# Side-chain changes in a minibinder against a Klebsiella epimerase

The target was a nucleoside-diphosphate-sugar epimerase from Klebsiella pneumoniae. Its site combined a largely hydrophobic helix face, the neighboring N-terminal strand and loops, and an aromatic patch, with charged residues around the edges.

Target sequence: MDVRVVRLPQVHDTVRQGLLTCYIERAVANGAVALRGEGSNRWSAAHVDDVARLYVSALLQGAAGERYHAVAEEGIALRDIAAVIAHGLNLPLTHLDDSQVDAWFGWFAPFTALDLRASSAWTRERLQWQPVGPGLLEDLQNMDYHKVTLSQ

The binder was a 92-residue miniprotein that met this surface mainly through its first two helices.

Starting binder: DKDKLLELLFKAMVQFYLDILENNPDIPYSESQYQDMALWVIEKAVRFLGFSDEESYEITEELVEEMRKQLSLVIDGFSPDFEFSIPVPTRQ

Here is the predicted structure of the unmutated complex.
């Protein structure tokens, strides 16, 4: 069977976020952006346009059984992500102890501690894929957070 | 072959979510995250393949609905035909 897999990181633009949409929604609901511990765990990221271009390259130039990583940035600390979101939402940054995490985050709680670092060196060489979009923190800085709070 | 490209696009997207669900059974299924991600990325990819706006809309709707069906089969305990691997991006 011809299956070609594209593995996704945190996907972003200035209008929308992937998994971080839930993180932002929990922050709005609770009135603060929260970290579990120091937030030193890291997430990989890619702009949505770069992700879409990788799918096209995999379809046209890829091969059966290959697995591609849609990763433009390998590891961005969750504390840095949280700080940008807190500034954009104009909410305080807070630190939770372990007893508070499940109530605060619900189903999202495991992600607050996961290390989601990834790389794409083989994918870039194999498919001649070059991510060119803005970085995650830049997109988070340029989001319209008024629209996010209104959708609540 | 247009149909072959669309089949490959569908499988590439679905297999990532199947790998996540199988290797991380404690992470609850979120149909809205799946549908939002599929619509967001698939629509852009279909447009980059050169389909018209009208074609892209119709194709995206069909692909998202088929993805929903395949994920429902996995949740009901049906295993896919694909080989499984570590589901999130790691070092390459």
């Amino acid at each position: 069977m011809d299956v070609r897999v594209v593995r996704l990181p945190q996907v972003h633009d200035t209008v929308r976020q992937g998994l971080l949409t839930c993180y932002i929604e929990r922050a709005v609901a609770n009135g603060a952006v929260a970290l579990r511990g120091e937030g030193s765990n890291r997430w990989s990221a890619a702009h949505v346009d770069d992700v879409a271009r990788l799918y096209v390259s995999a379809l046209l130039q890829g091969a059966a059984g290959e697995r591609y990583h849609a990763v433009a940035e390998e590891g961005i600390a969750l504390r840095d992500i949280a700080a940008v979101i807190a500034h954009g939402l104009n909410l305080p940054l807070t630190h939770l102890d372990d007893s508070q995490v499940d109530a605060w985050f619900g189903w999202f709680a495991p992600f607050t501690a996961l290390d989601l670092r990834a790389s794409s060196a083989w994918t870039r060489e194999r498919l001649q894929w070059q991510p060119v979009g803005p970085g995650l923190l830049e997109d988070l800085q340029n989001m319209d957070y008024h629209k996010v709070t209104l959708s609540q | 072959d247009k149909d072959k490209l669309l089949e490959l696009l569908f499988k590439a997207m679905v297999q990532f979510y199947l790998d996540i669900l199988e290797n991380n059974p404690d992470i609850p299924y979120s149909e809205s995250q799946y549908q939002d991600m599929a619509l967001w990325v698939i629509e852009k990819a279909v447009r980059f393949l050169g389909f018209s706006d009208e074609e892209s809309y119709e194709i995206t709707e069909e692909l998202v609905e088929e993805m929903r069906k395949q994920l429902s089969l996995v949740i009901d305990g049906f295993s896919p035909d694909f080989e499984f691997s570590i589901p999130v991006p790691t070092r390459q």

Nothing here was measured; all structures and outcomes were predicted. Each step changed the template, meaning the best design up to that point, and was compared with it.

## Step 1: Lys44 to Arg

Changing Lys44 to Arg gave better predicted binding than the starting design. On the binder's second helix, the lysine had rested against target Val48 and formed a salt bridge with target Asp49. Arginine kept both and also reached target Ala52, while binder Leu49 picked up target Leu59. Its broad guanidinium group probably let it cover more of the helix while still pairing with the acid. Arg44 went into the template.

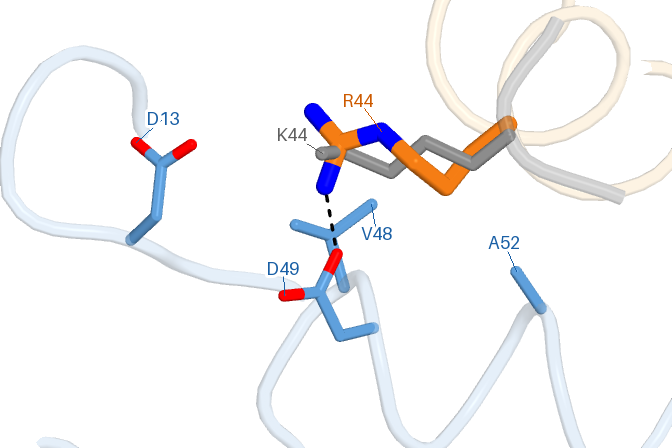
Lys44 to Arg, with the old side chain in gray, the new one in orange, and target Asp13, Val48, Asp49 and Ala52 in blue. Here and below, any dashes link polar atoms that lie close in one sampled model; the text goes by what most predictions agree on, which may be fewer bonds.

## Step 2: Asp36 to Ala

Asp36 to Ala was expected to lower affinity sharply and was dropped. The aspartate, on the second helix, had only grazed target Arg16, and alanine made no lasting contact. Binder Met37 lost target Val11, while binder Val41 gained target Val51. These small shifts hardly explained so large a loss, though longer-range attraction between the acid and the arginine may have mattered.

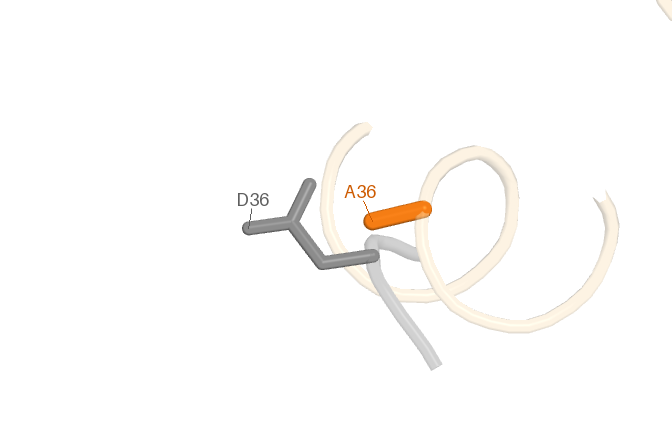
Asp36 to Ala, with no target residue near enough to be drawn.

## Step 3: Gln33 to Leu and Pro89 to Lys

The variant with Gln33 to Leu and Pro89 to Lys showed better modelled binding. Gln33, on the second helix, had lain against target Trp107. Leucine kept that contact and added target Leu19, although binder Trp40 lost target Gln17. Loop position 89 had no stable partner before or after.

A nonpolar side chain plausibly suited those greasy neighbors better than an amide, but neither change was tried alone. Both were carried forward.

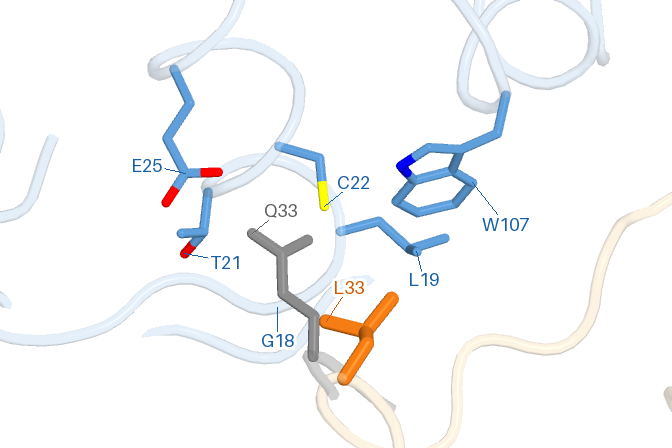
Gln33 to Leu among target residues including Leu19, Cys22 and Trp107.

## Step 4: Leu8 to Glu and Asp36 to Gly

With Leu8 to Glu and Asp36 to Gly, one would have expected far weaker binding than the template's. On the first helix, binder Leu8 had touched target Asp2, whereas glutamate lay against target Leu59. Position 36 still only brushed target Arg16, and binder Arg44 lost target Ala52.

A carboxylate between an acid and a hydrophobic residue looked unfavorable, and glycine tends to destabilize helices. Since replacing Asp36 had already been costly alone, the glutamate's share was unclear. Neither change was kept.

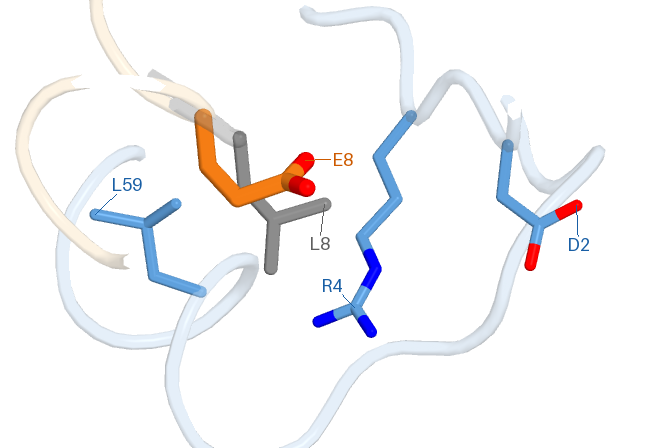
Leu8 to Glu beside target Asp2, Arg4 and Leu59.

## Step 5: Leu5 to Phe and Asp19 to Glu

For Leu5 to Phe with Asp19 to Glu, the prediction was greatly weakened binding, so the template stood. These positions lay toward opposite ends of the first helix, with Leu5 against target Leu59 and Leu60, and Asp19 in a salt bridge with target Arg67. The variant could not be placed reliably on the target, leaving no new contacts to interpret. Either larger side chain might have been a poor fit.

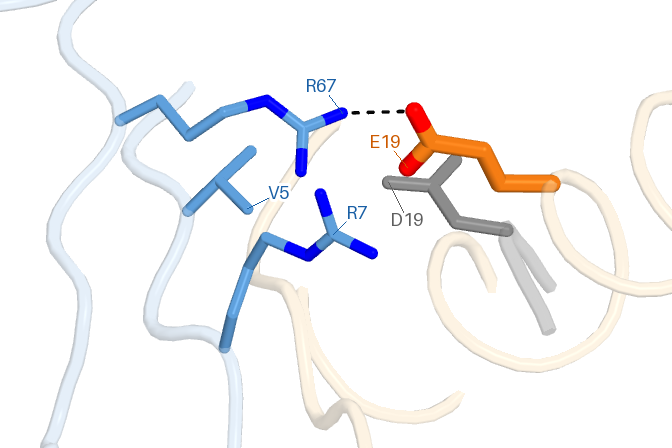
Asp19 to Glu with target Val5, Arg7 and Arg67.

## Step 6: Arg44 to Leu and Leu49 to Met

Arg44 to Leu with Leu49 to Met was a large predicted loss and was discarded. In the template, Arg44 had paired with target Asp13 and Asp49 and leaned on target Val48 and Ala52, while binder Leu49 covered target Val56 and Leu59. No trustworthy arrangement of the new complex emerged. Removing a positive charge from between two acids was a likely cause, though the methionine could also have contributed.

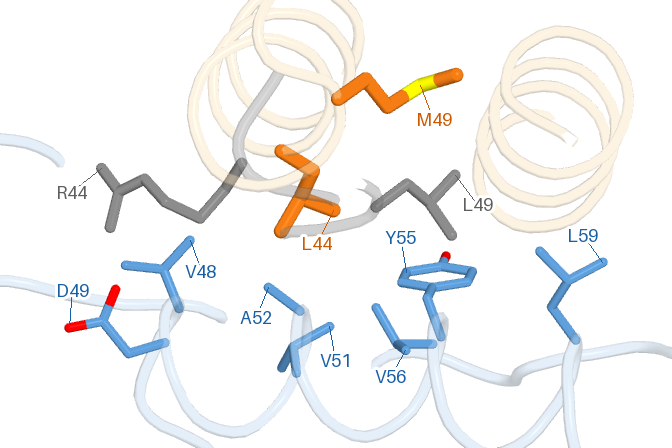
Arg44 to Leu and Leu49 to Met along target residues including Val48, Asp49, Ala52, Val56 and Leu59.

## Step 7: Asp19 to Asn and Val41 to Ile

Against the template, Asp19 to Asn with Val41 to Ile was computed to be far worse. Asparagine gave up the salt bridge to target Arg67 and only skimmed target Arg7. On the second helix, Val41 had touched target Tyr55, and isoleucine added target Leu8, Val51 and Ala52.

However, the binder shifted, and its first helix lost contacts with target Asp2, Arg7 and Leu59. The missing charge, the extra bulk or both could have moved it, and richer local packing did not compensate. The pair was left behind.

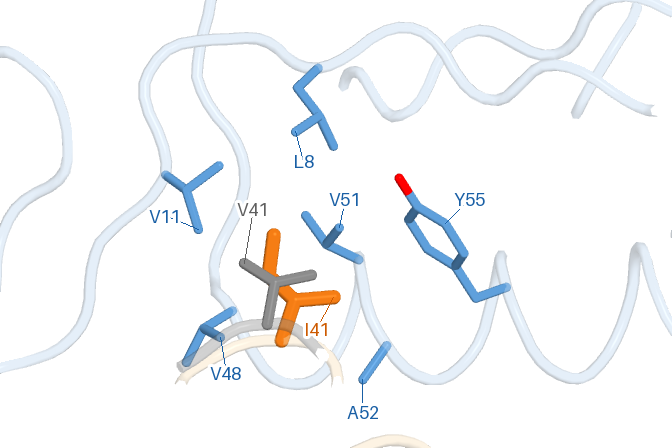
Val41 to Ile facing target residues including Leu8, Val51, Ala52 and Tyr55.

## Step 8: Leu9 to Ile

Leu9 to Ile was expected to reduce affinity severely and was not retained. Leucine had reached from the first helix to target Tyr55, whereas isoleucine met target Leu59 instead. Gains elsewhere, including a salt bridge from binder Asp19 to target Arg7, did not rescue it. The two side chains are isomers, but isoleucine branches closer to the backbone, which suggested that reaching the tyrosine depended on shape.

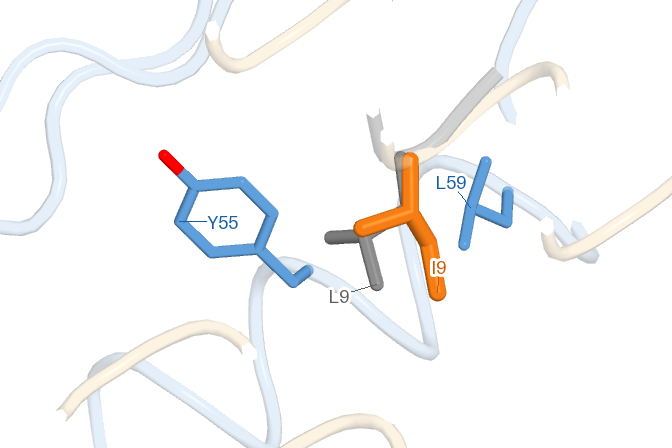
Leu9 to Ile next to target Tyr55 and Leu59.

## Step 9: Phe16 to Leu and Phe82 to Met

The variant with Phe16 to Leu and Phe82 to Met showed poorer predicted binding and was set aside. Phe16, on the first helix, had spanned target Arg7 and Leu8, and leucine held only the latter. Loop residue 82 lost target Met1, and binder Lys11 lost target Val3. The flat ring at position 16 probably covered the arginine better than leucine could, although the two changes were not separated.

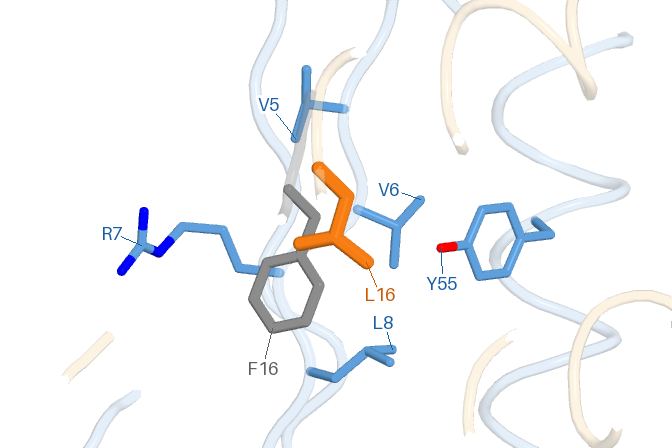
Phe16 to Leu near target Val5, Val6, Arg7, Leu8 and Tyr55.

## Step 10: Tyr29 to Lys

One would have expected the Tyr29 to Lys variant to bind about as tightly as the template, which stayed in place. Neither side chain engaged the target steadily from this loop between the helices. Nearby, binder Ile27 moved from target Phe111 to Trp107, and that tryptophan also exchanged binder Leu33 for Glu31. The rearrangements appeared to balance out.

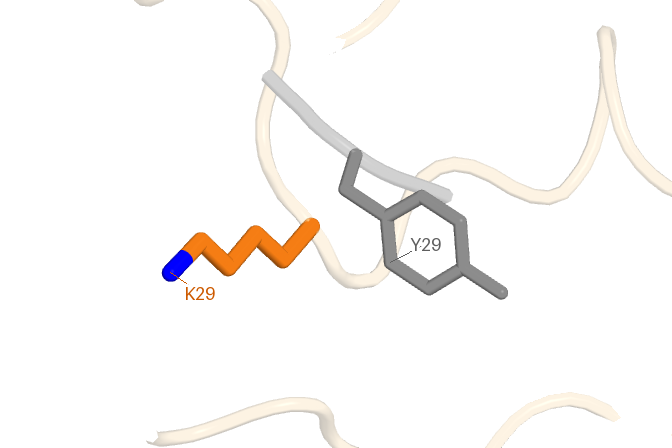
Tyr29 to Lys, with the old binder overlaid on the new pose and no target residue close enough to show.

## Step 11: Leu5 to Ile and Ala12 to Ser

For Leu5 to Ile with Ala12 to Ser, the prediction was improved binding. Isoleucine preserved the contacts with target Leu59 and Leu60. Further along the first helix, Ala12 had made only glancing contact with target Arg4, Val5 and Tyr55, whereas serine formed a hydrogen bond to the backbone of that arginine.

A small hydroxyl can satisfy an exposed backbone group without needing much room. That made serine the more obvious explanation, but it was never isolated. Both changes entered the template.

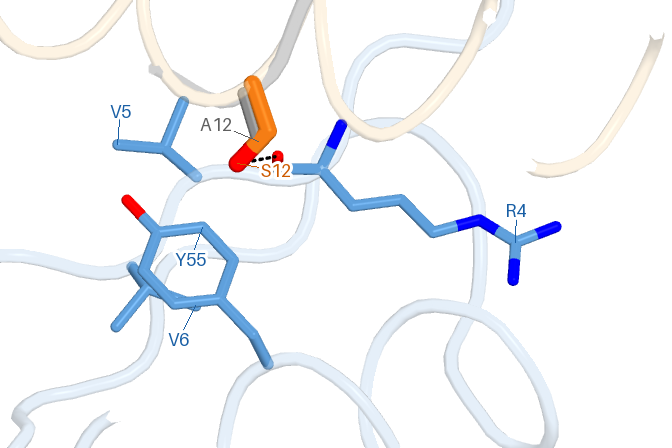
Ala12 to Ser beside target Arg4, Val5, Val6 and Tyr55.

## Step 12: Asp19 to Asn

Asp19 to Asn alone was a large loss for modelled binding and was rejected. The salt bridge to target Arg67 gave way to faint contact with that residue and target Val5. Contacts around target Trp107 and Pro110 also thinned overall. Because asparagine is nearly the same size as aspartate, the result pointed to the charge, and suggested that this change could have been enough to spoil step 7.

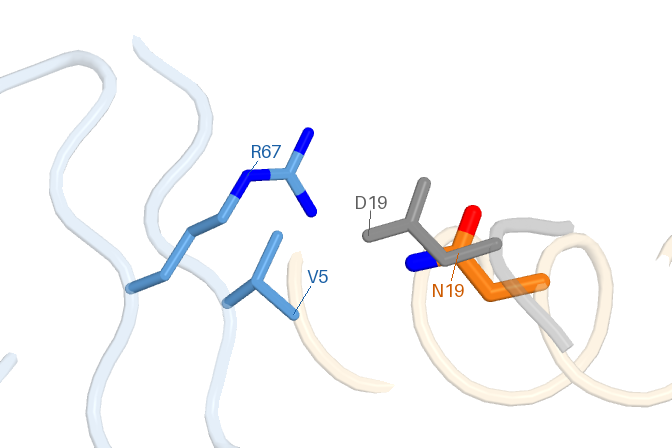
Asp19 to Asn with target Val5 and Arg67.

## Step 13: Pro87 to Asn

Pro87 to Asn came out roughly equivalent to the template in the prediction and was not adopted. Neither residue held on to the target from this spot in the binder's C-terminal tail, so proline's rigidity seemed to matter little there.

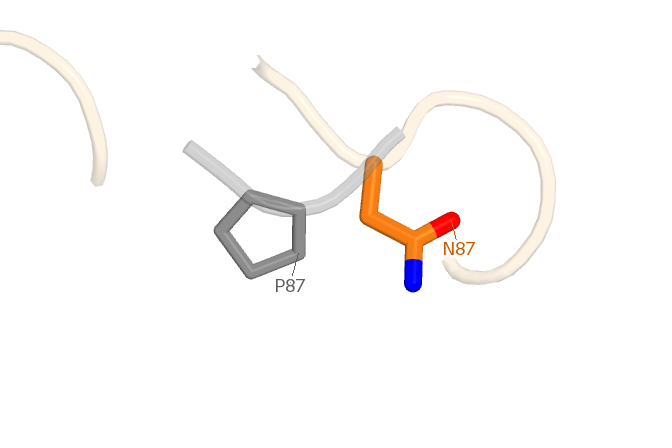
Pro87 to Asn, with no target residue within drawing distance.

## Step 14: Val41 to Ala and Ser85 to Glu

Val41 to Ala with Ser85 to Glu was expected to leave affinity about intact. Alanine still met target Tyr55 and also touched target Val51, while loop position 85 stayed free of lasting contacts. Binder Leu8 and Tyr34 gained packing as binder Ile5, Met13 and Arg44 lost some. The interface apparently settled around the smaller side chain without net benefit, and the template was unchanged.

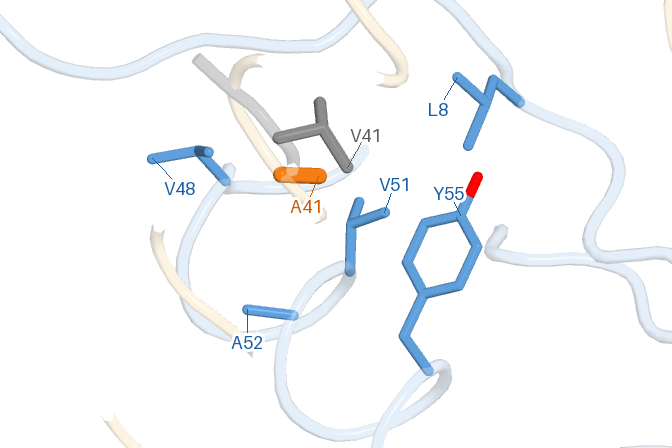
Val41 to Ala among target Leu8, Val48, Val51, Ala52 and Tyr55.

## Step 15: Phe82 to Glu

The Phe82 to Glu variant showed essentially unchanged computed binding and was not carried forward. As in step 9, position 82 lost target Met1 and binder Lys11 lost target Val3. This time the backbone of binder Tyr29 gained a hydrogen bond to target Trp107. That bond may have offered some compensation, but Phe82 looked dispensable, making Phe16 to Leu the likelier cause of the earlier loss.

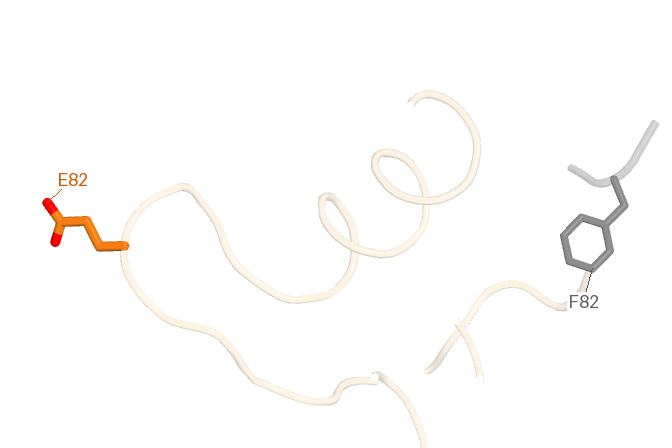
Phe82 to Glu, with the old binder superimposed on the new pose and no target residue near enough to draw.

## Step 16: Leu9 to Ile and Val88 to Ala

With Leu9 to Ile and Val88 to Ala, one would have expected weaker binding than the template's. Leu9 had bridged target Tyr55 and Leu59, and isoleucine kept only the leucine. Tail position 88 had no steady partner in either form. Losing the tyrosine contact echoed step 8, though the contacts did not explain why the penalty was smaller here. Neither change was kept.

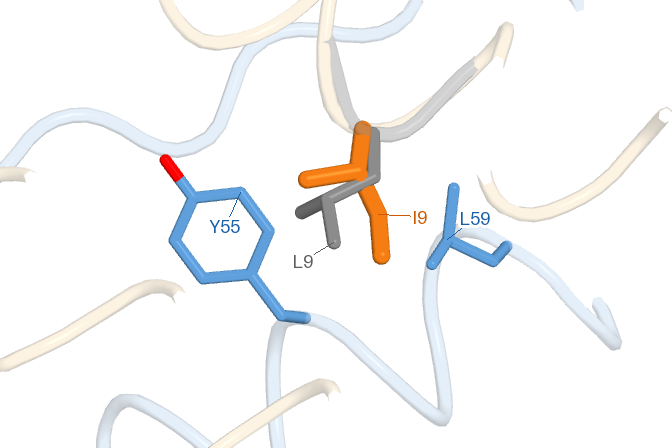
Leu9 to Ile opposite target Tyr55 and Leu59.

## Step 17: Leu9 to Ile and Tyr29 to Lys

For Leu9 to Ile with Tyr29 to Lys, predicted binding was greatly weakened, and the template stood. Position 9 again held target Leu59 but let go of Tyr55. Lysine lost the light touch that binder Tyr29 had on target Trp107, and binder Leu33 and Phe82 lost target Cys22 and Met1, respectively. Since Tyr29 to Lys had been neutral on an earlier template, isoleucine was the stronger suspect.

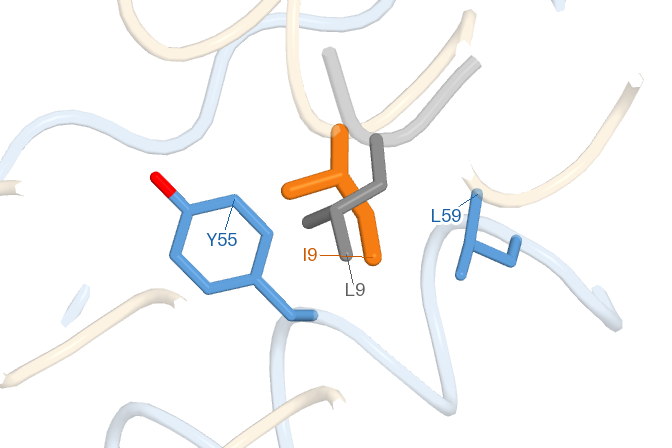
Leu9 to Ile alongside target Tyr55 and Leu59.

## Step 18: Phe16 to Leu and Arg44 to Gln

Phe16 to Leu with Arg44 to Gln was a heavy predicted loss and was dropped. Leucine again kept target Leu8 but missed target Arg7. Glutamine stayed against target Ala52, lost target Val48, and replaced the salt bridge to target Asp49 with a hydrogen bond. Binder Ile5, Met13 and Pro28 also lost packing, despite gains at binder Leu8 and Lys11. The missing ring and the missing charge both fitted earlier losses, but their shares remained unknown.

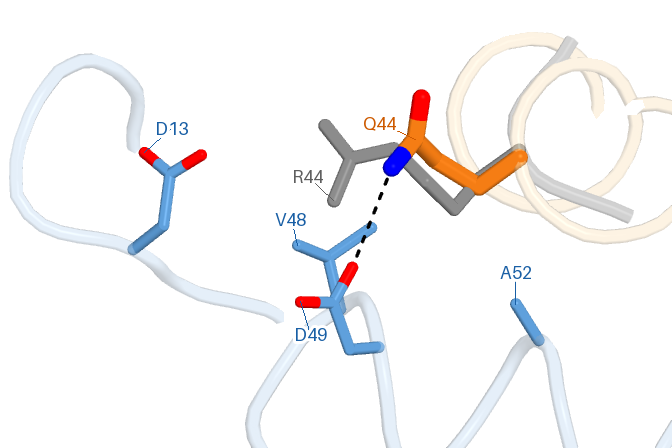
Arg44 to Gln with target Asp13, Val48, Asp49 and Ala52.

## The resulting design

The best design was the template from step 11, predicted to bind far better than the start. It carried Leu5 to Ile, Ala12 to Ser, Gln33 to Leu, Lys44 to Arg and Pro89 to Lys.

Final binder: DKDKILELLFKSMVQFYLDILENNPDIPYSESLYQDMALWVIERAVRFLGFSDEESYEITEELVEEMRKQLSLVIDGFSPDFEFSIPVKTRQ

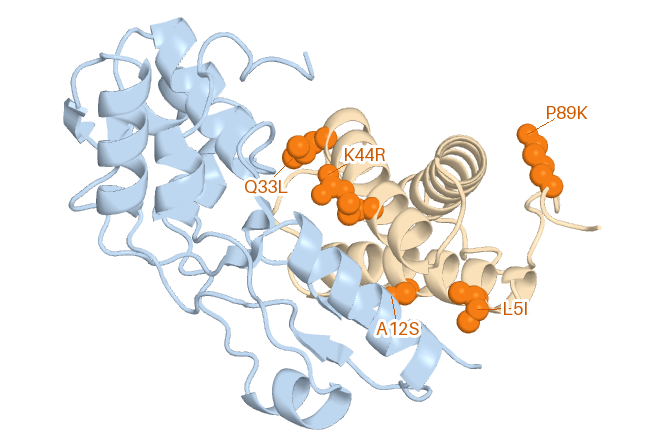
The whole final complex, with the target in pale blue, the binder in pale orange and side chains that differ from the start as orange spheres.

## What the predictions favored

On the binder's first helix, the predictions favored leucine at 9 against target Tyr55, aspartate at 19 opposite target Arg67, and probably an aromatic ring at 16 over target Arg7 and Leu8. Isoleucine at 5 and a small hydrogen-bonding serine at 12 were favored as a pair.

On the second helix, they favored arginine at 44 beside target Asp49, probably a nonpolar residue at 33 near target Trp107, and aspartate at 36 despite its sparse contacts. Valine or alanine served at 41. Binder Trp40, Phe48, Ile27 and Pro28 also made broad contact but were never varied, while loop positions 29, 82, 85 and 87 tolerated polar replacements.

The clearest things to avoid were isoleucine at 9, a neutral amide at 19 and removal of the acid at 36. Uncharged residues at 44 and leucine at 16 were also disfavored, though only ever in combination with another change.